The target was the ThiamineS protein from Bacillota.

Target sequence: MQKGAIVLDNGACVEVRAFSFIKEIFDRRGWPFPMEVPLEQECTAAELAEKLEIPPEKIEAVFVNGIIRKLNESVKPGDRVAFVPPGTPGPYRVILGIVGKKE

Starting nanobody, numbered sequentially like the target: QVQLVESGGGLVQAGGSLRLSCAASGFTFRVWRMEWYRQAPGKEREGVGGISANGHGTRYADSVKGRFTISRDNAKNTVYLQMNSLKPEDTAVYYCNVDLSVSVRSDNNYWGQGTQVTVSA

Backbone model:
């Protein structure tokens, strides 16, 4: 069956980059780097990760448009999103306040 | 597996109302946009409307705008189509649809079997 004329396309996506262990998951799935993911309205970074079936234990933080964010914060169409796994190099962890936890 | 099951179709007089449901399973319903389509005999399938994952963004075909309302209940994994002021021209098989594509280059569409709506004069 073919979709009708109401399908949204242009400007209704986010650019997703995955690093380290998350990138290995994307690579095994044959997903591109960077990946354009359809998103028609704002959601949380956690909801985006759930759409992409990224195991939650593989994510410590996200970058949205170069700014460090937590998983409960917003992602909107047009954003650039990077998922940051546990064991991310120290500068990221310091900026996010993660290093204080010694994880 | 992904399943979409429409229900609530039937025979209704012009000017009447009918509510269709689409029960979804096999995917994380609450993070995906859902759409309704219809196909009348001898015509091409056409989009009726769609609803965003959180339920706040709706869009409708011009032919149904103001008469049809799409809603969803993410706790029940169900999308609804409320059809008011029905016309004989609304007679069609109605389908729900989800596109589970994770990238803009993929095409991963799923369809229900459809439910018949017949509007008599």
């Amino acid at each position: 069956m073919q979709k009708g004329a109401i399908v949204l396309d242009n400007g209704a996506c986010v650019e997703v980059r995955a690093f380290s262990f998350i990138k290995e998951i994307f690579d095994r799935r044959g997903w591109p780097f960077p990946m354009e993911v359809p998103l028609e309205q704002e959601c949380t970074a956690a909801e985006l990760a759930e759409k992409l079936e990224i195991p939650p234990e593989k994510i410590e933080a996200v970058f949205v448009n170069g700014i460090i964010r937590k998983l409960n914060e917003s992602v909107k169409p047009g954003d650039r999103v990077a998922f940051v796994p546990p064991g991310t190099p120290g500068p990221y962890r310091v900026i996010l306040g993660i290093v204080g936890k010694k994880e | 597996q992904v399943q979409l099951v429409e229900s609530g179709g039937g025979l209704v007089q012009a000017g009447g109302s009918l509510r269709l449901s689409c029960a979804a399973s096999g995917f994380t319903f609450r993070v995906w946009r859902m759409e309704w389509y219809r196909q009348a005999p001898g015509k091409e399938r056409e989009g009726v409307g769609g609803i965003s994952a959180n339920g706040h963004g709706t869009r409708y075909a011009d032919s149904v705008k103001g008469r049809f309302t799409i809603s969803r209940d993410n706790a029940k994994n169900t999308v609804y189509l409320q059809m008011n002021s029905l016309k004989p021209e609304d007679t069609a098989v109605y389908y729900c649809n989800v596109d589970l594509s994770v990238s803009v280059r993929s095409d991963n569409n799923y369809w229900g079997q459809g439910t018949q709506v017949t509007v008599s004069a």

All structures were computed, and so was every judgment of whether binding rose, fell or held; nothing was measured.

The first trial introduced N54S+S103N into CDR2 and CDR3 of the starting nanobody, which had no reliable pose from which to read contacts. In the presence of these replacements, predicted binding was diminished. The variant could not be placed either, leaving the decline unexplained, and the starting design remained the parent.

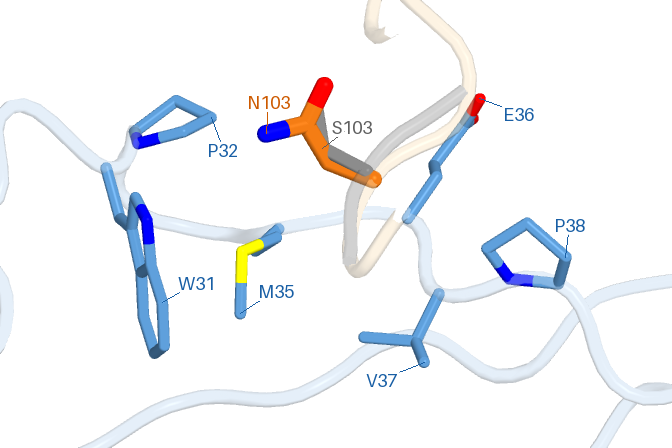
S103N near target Met35, Glu36 and Pro38, with the old side chain in gray, the new in orange and target residues in blue. Throughout, dashed lines are the polar contacts of just the one model drawn; the text goes by what most predictions agree on, which may be fewer bonds.

V31L+S101N altered CDR1 and CDR3, again at positions without known partners. The computed verdict was neutral. Neither the longer hydrophobic side chain nor the amide yielded a dependable pose, and the parent was kept.

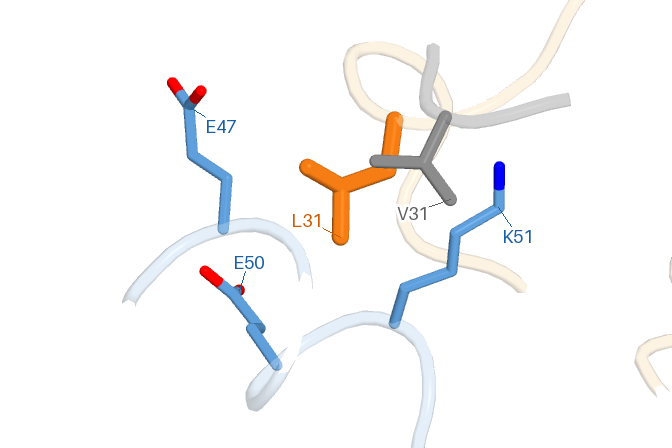
V31L beside target Glu47, Glu50 and Lys51.

T28R+E46D added a positive charge to CDR1 and shortened a framework acid in the still unplaced parent. The predicted consequence was strengthened binding, and this variant became the parent. A defined pose emerged, with binder Arg28 forming a salt bridge to the target's helical Glu50, while binder Asp46 lay against target Ile6 and hydrogen-bonded to the backbone of Ala5 and Ile6. These two separate anchors may together have fixed the orientation.

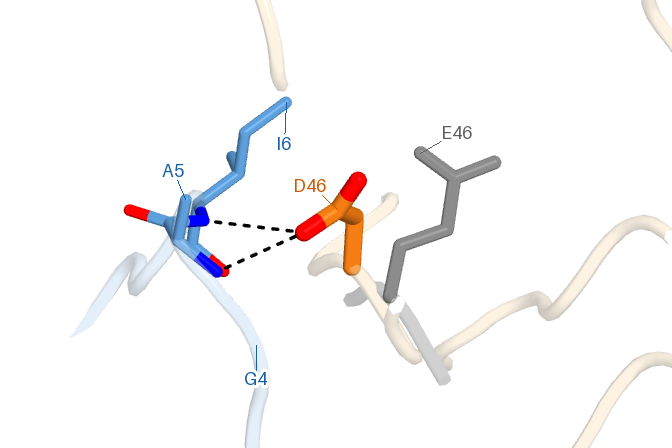
E46D beside target Gly4, Ala5 and Ile6.

R28T+L100V reverted the arginine paired with target Glu50 and shortened CDR3 Leu100, which had no consistent partner. With these replacements, modelled binding appeared diminished, and they were discarded. The pose became uncertain although binder Asp46 remained. Loss of the salt bridge was the simplest explanation, though an effect on CDR3 shape could not be excluded.

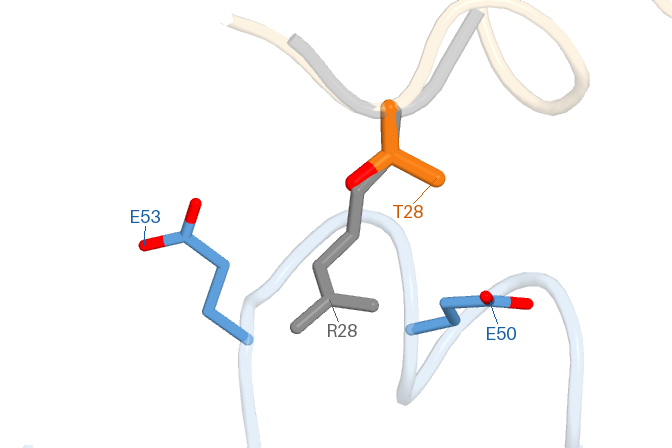
R28T beside target Glu50 and Glu53.

R30M+G49D replaced CDR1 Arg30, which formed salt bridges with target Glu47 and Glu50, and framework Gly49, which grazed target Leu8. The computed verdict was a probable loss, and the parent stood. Binder Met30 only brushed Glu50, Asp49 still grazed Leu8, and a salt bridge from binder Glu35 to target Lys3 disappeared. An uncharged methionine presumably suited the acidic helix less well.

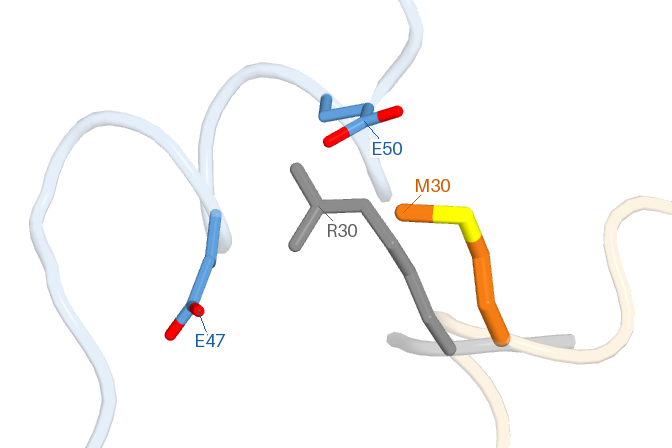
R30M beside target Glu47 and Glu50.

D46A+S52T changed the aspartate bonded to the backbone of target Ala5 and Ile6, and a CDR2 serine resting on target Gln41. The predicted result was weakened binding, so neither was kept. Binder Thr52 gained a hydrogen bond to Gln41 and contact with Glu40, but Ala46 scarcely reached its partners, and binder Arg45 lost its backbone bond to target Gly4. Loosening the target's N-terminal segment probably outweighed the additions in CDR2.

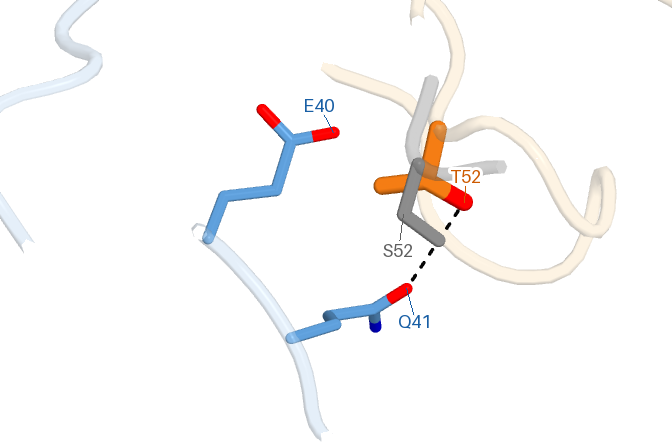
S52T beside target Glu40 and Gln41.

V48S+S103N replaced framework Val48, marginally in contact with target Leu8, and CDR3 Ser103, which lay against target Met35. In their presence, predicted binding was greatly enhanced, and the variant became the parent. Both new residues kept the old contacts, while binder Arg59 settled against Leu8 and the bridge from binder Glu35 to target Lys3 was lost. These shifts hardly explained so large a gain. S103N had accompanied a decline in the first trial, so any benefit from it likely depended on context.

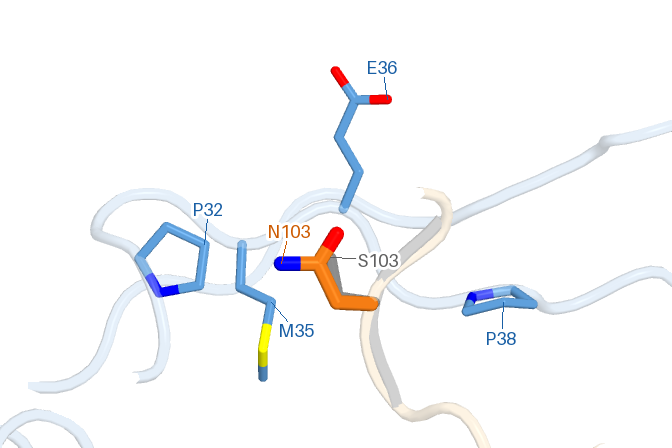
S103N beside target Pro32, Met35, Glu36 and Pro38.

R30E+V31L+S101N+V102L altered two loops. Binder Arg30 had paired with target Glu47 and Glu50, and Val31 had rested on those residues and Lys51. In CDR3, Ser101 had skimmed target Pro38, and Val102 had packed against target Trp31 and Leu52. The computed verdict was a large loss, and all four were dropped. No reliable pose remained. Placing a glutamate opposite two others probably caused repulsion, and the leucines may have added crowding.

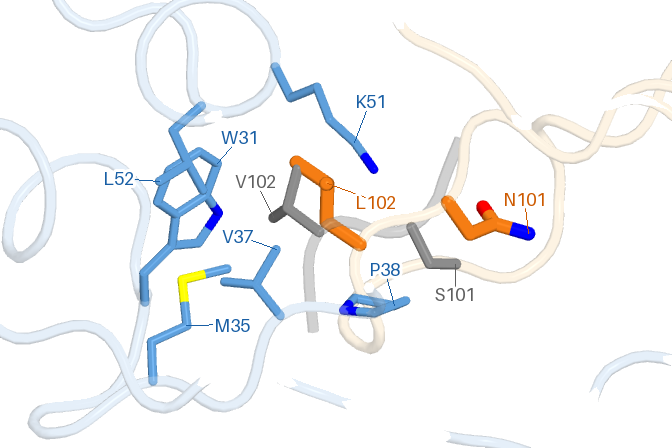
V102L and S101N near target Trp31, Pro38 and Leu52.

G49A+V104T changed the glycine at the edge of target Leu8 and CDR3 Val104, which packed against target Glu36 and Pro38 and shared a backbone hydrogen bond with Glu36. The predicted consequence was preserved binding, and the parent was retained. Contacts were unchanged at both positions, as might be expected for threonine, which closely resembles valine in shape.

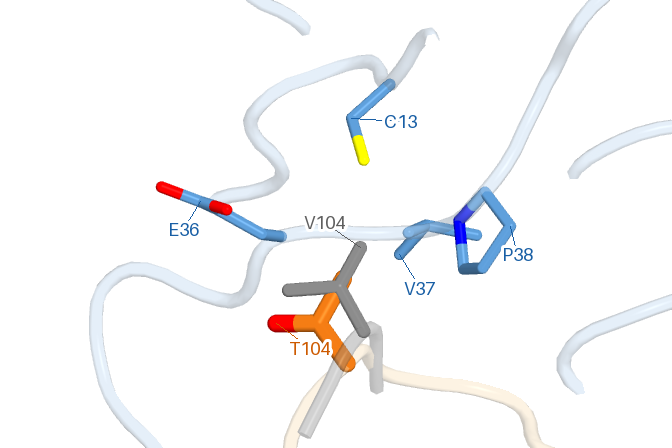
V104T beside target Glu36, Val37 and Pro38.

R28K+G47S replaced the arginine now bridging target Glu50 and Glu53, and framework Gly47, whose backbone bonded to that of target Ile6. With this pair, modelled binding appeared greatly diminished, and it was rejected. The nanobody could no longer be placed reliably. Lysine kept the charge but may have lacked arginine's reach and multiple hydrogen-bond donors; alternatively, serine may have disturbed the backbone pairing.

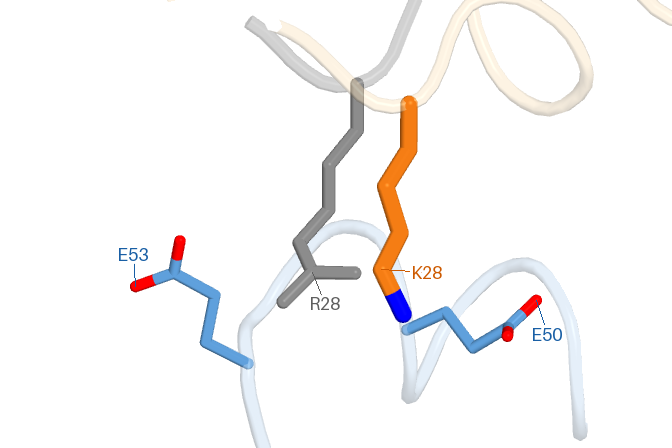
R28K beside target Glu50 and Glu53.

R28K+G47D revisited the same salt bridges and backbone bond, with an acid at binder position 47. The computed verdict was a large loss, leaving the parent in place. The pose was again unresolved. Aspartate would plausibly be unwelcome beside the target's hydrophobic Ile6 to Leu8 stretch, but because both trials included R28K, the two positions could not be disentangled.

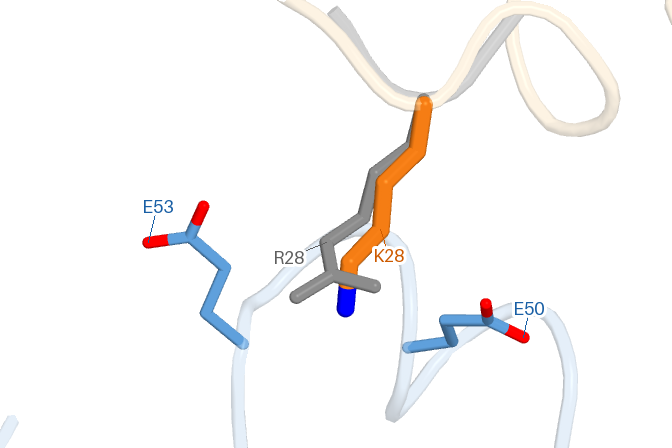
R28K, from the variant with G47D, beside target Glu50 and Glu53.

G47A+G50A+V104T+D107S changed the glycine bonded to target Ile6, a CDR2 glycine grazing target Leu8, the valine on target Glu36 and Pro38, and a CDR3 aspartate with no stable partner. The predicted outcome was strengthened binding, and all four passed into the new parent. Binder Ala47 kept the backbone bond and packed against target Val7 and Leu8, Ala50 also met Leu8, and binder Arg33 gained a hydrogen bond to the Leu8 backbone. Thr104 added a hydrogen bond to Glu36, absent in its earlier trial, while Ser107 remained unengaged. Binder Arg30 and Val31 lost contact with target Glu47. The two added methyl groups plausibly filled gaps around Leu8, although no replacement was isolated.

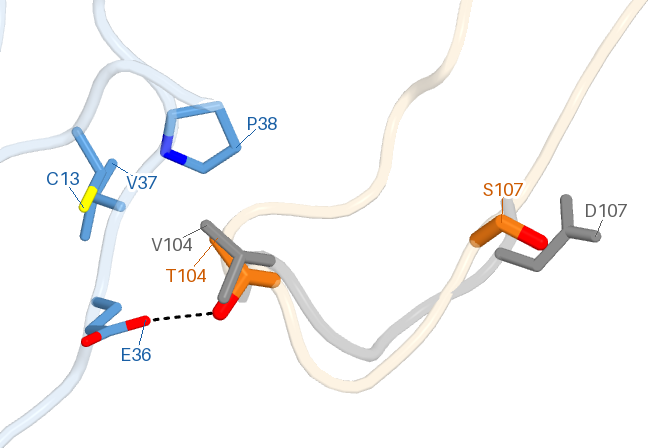
V104T and D107S near target Glu36, Val37 and Pro38.

R28Y+A47W substituted aromatic residues for the arginine paired with target Glu50 and the alanine lying along target Ile6, Val7 and Leu8. In their presence, predicted binding fell steeply, and the parent was kept. No credible pose survived. Tyrosine could not form the salt bridge, and tryptophan was probably too bulky where the two backbones met.

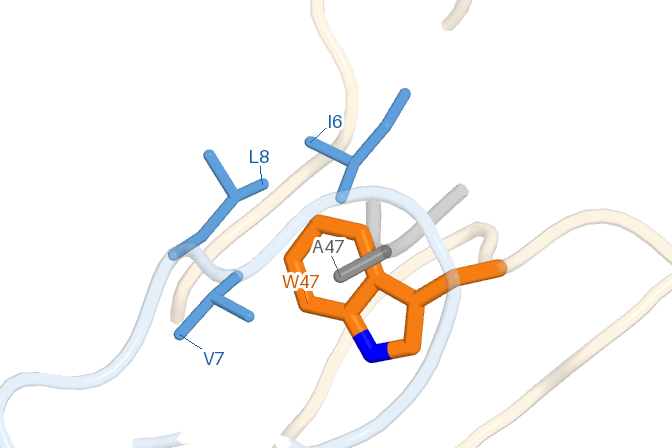
A47W beside target Ile6, Val7 and Leu8.

V31E+A47W+V102R+N103D changed that alanine again, along with binder Val31 on target Glu50 and Lys51, Val102 on target Trp31 and Leu52, and Asn103 on target Met35. The computed verdict was a large loss, and the set was discarded. The variant had no settled pose. Beyond possible crowding by tryptophan, it placed an acid near Glu50 and two charges against hydrophobic surface, any of which could have contributed.

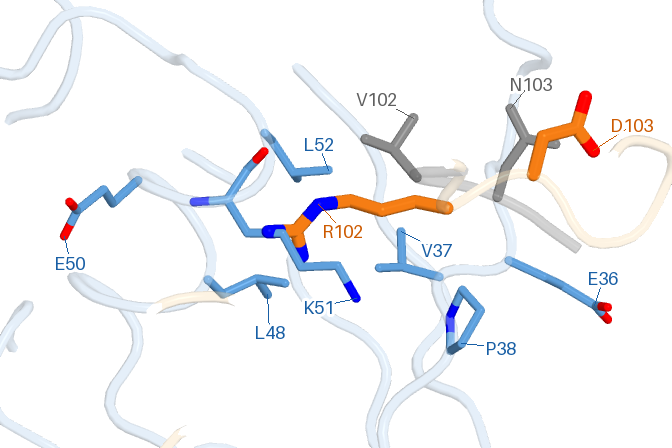
V102R and N103D near target Glu36, Pro38 and Leu52, with the variant superimposed on the parent's pose.

V31G+A47I+T104V+R105K altered the valine on the target's helix, the alanine along target Ile6 to Leu8, the threonine bonded to target Glu36, and CDR3 Arg105, which rested on target Pro32. The predicted consequence was much weaker binding, and none was retained. The pose became uncertain. Valine had served at binder position 104 in earlier parents, so lost packing at 31 or a branched side chain at 47 seemed likelier causes, with R105K not excluded.

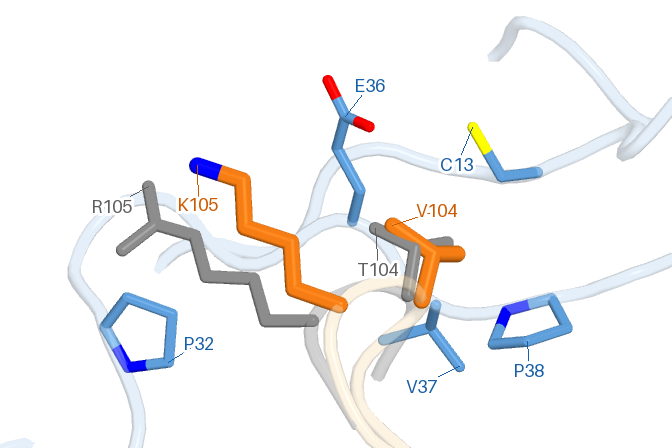
T104V and R105K near target Pro32, Glu36 and Pro38.

A47T+N54D replaced the same alanine and CDR2 Asn54, which hydrogen-bonded to the backbone of target Glu42. With these replacements, modelled binding appeared sharply diminished, and the parent stood. Placement was again unreliable. Threonine's branch may have crowded the backbone pairing, while aspartate lacked asparagine's side-chain donor and brought negative charge toward an acidic loop.

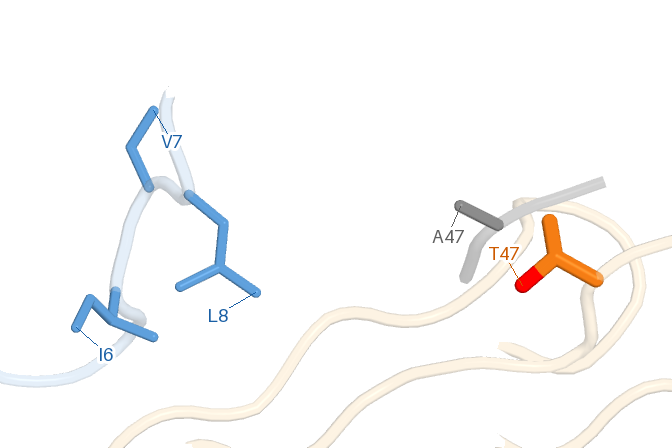
A47T beside target Ile6, Val7 and Leu8.

S52G+N103Y changed the serine on target Gln41 and the asparagine on target Met35. The computed verdict was a loss, and the pair was dropped. Binder Tyr103 spread over target Trp31, Pro32 and Met35, Arg33 packed against target Glu40, and Asn54 bonded to target Glu47. However, binder Gly52 hardly reached Gln41, Ala50 left target Leu8, and Val102 left target Leu52. The new contacts apparently came at the expense of more useful packing.

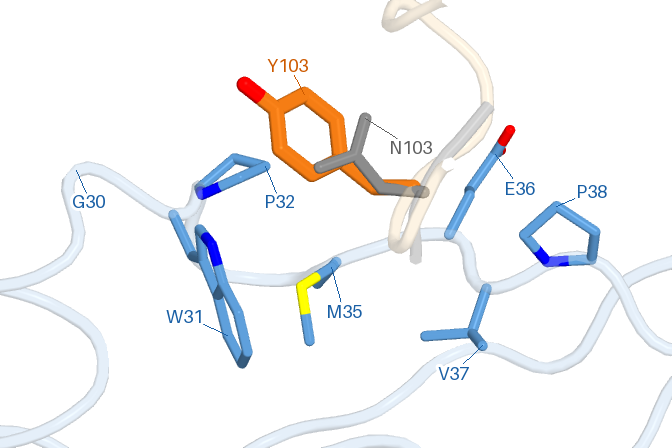
N103Y beside target Trp31, Pro32 and Met35.

R30E+N97E placed glutamates at the arginine paired with target Glu50 and at CDR3 Asn97, which lightly touched target Lys3. The predicted consequence was greatly weakened binding, and the parent was unchanged. No dependable pose was obtained. As with the earlier R30E variant, repulsion from the acidic helix was plausible, and any attraction to Lys3 evidently did not compensate.

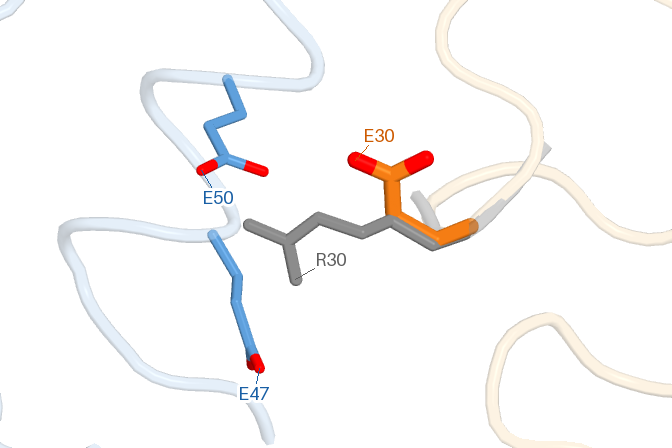
R30E beside target Glu47 and Glu50.

The best design overall came from the twelfth trial and carried T28R+E46D+G47A+V48S+G50A+S103N+V104T+D107S. It had a confidently modelled interface and was predicted to bind far better than the starting nanobody.

Final sequence: QVQLVESGGGLVQAGGSLRLSCAASGFRFRVWRMEWYRQAPGKERDASGAISANGHGTRYADSVKGRFTISRDNAKNTVYLQMNSLKPEDTAVYYCNVDLSVNTRSSNNYWGQGTQVTVSA

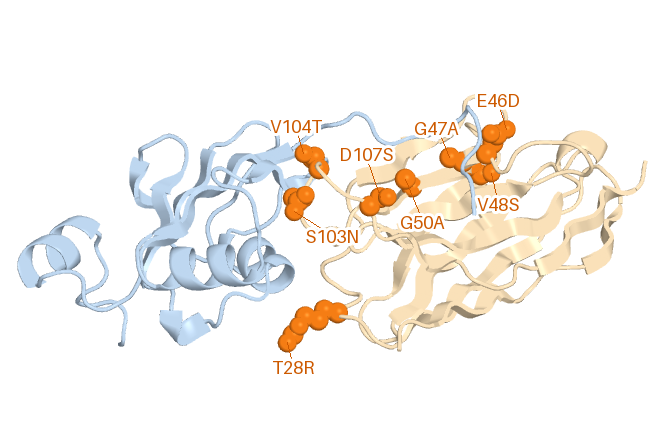
The final complex, with the target in pale blue, the binder in pale orange and side chains differing from the start as orange spheres.

The predictions favored a binder that engaged three main regions of this target. At the acidic helix, they favored arginines at binder positions 28 and 30 facing target Glu50, with Val31 and Trp32 packed alongside. Along the target's N-terminal segment, they favored backbone bonds from framework positions 45 and 47, a short hydrogen-bond acceptor such as aspartate at 46, and alanines at 47 and 50 against target Leu8, whose backbone was held by binder Arg33 and Arg59. In CDR3, they favored a compact hydrophobic residue at 102 against target Trp31 and Leu52, a modest neutral one at 103 on Met35, and threonine or valine at 104, backbone-paired with Glu36. Binder Ser52 and Asn54 added neutral polar contacts at target Gln41 and Glu42.

The predictions disfavored replacing either CDR1 arginine, even with lysine at 28, bringing acids toward the target's glutamates, charging the hydrophobic CDR3 contacts, and using anything larger than alanine at binder position 47. Because every trial combined replacements, each of these preferences remained an inference.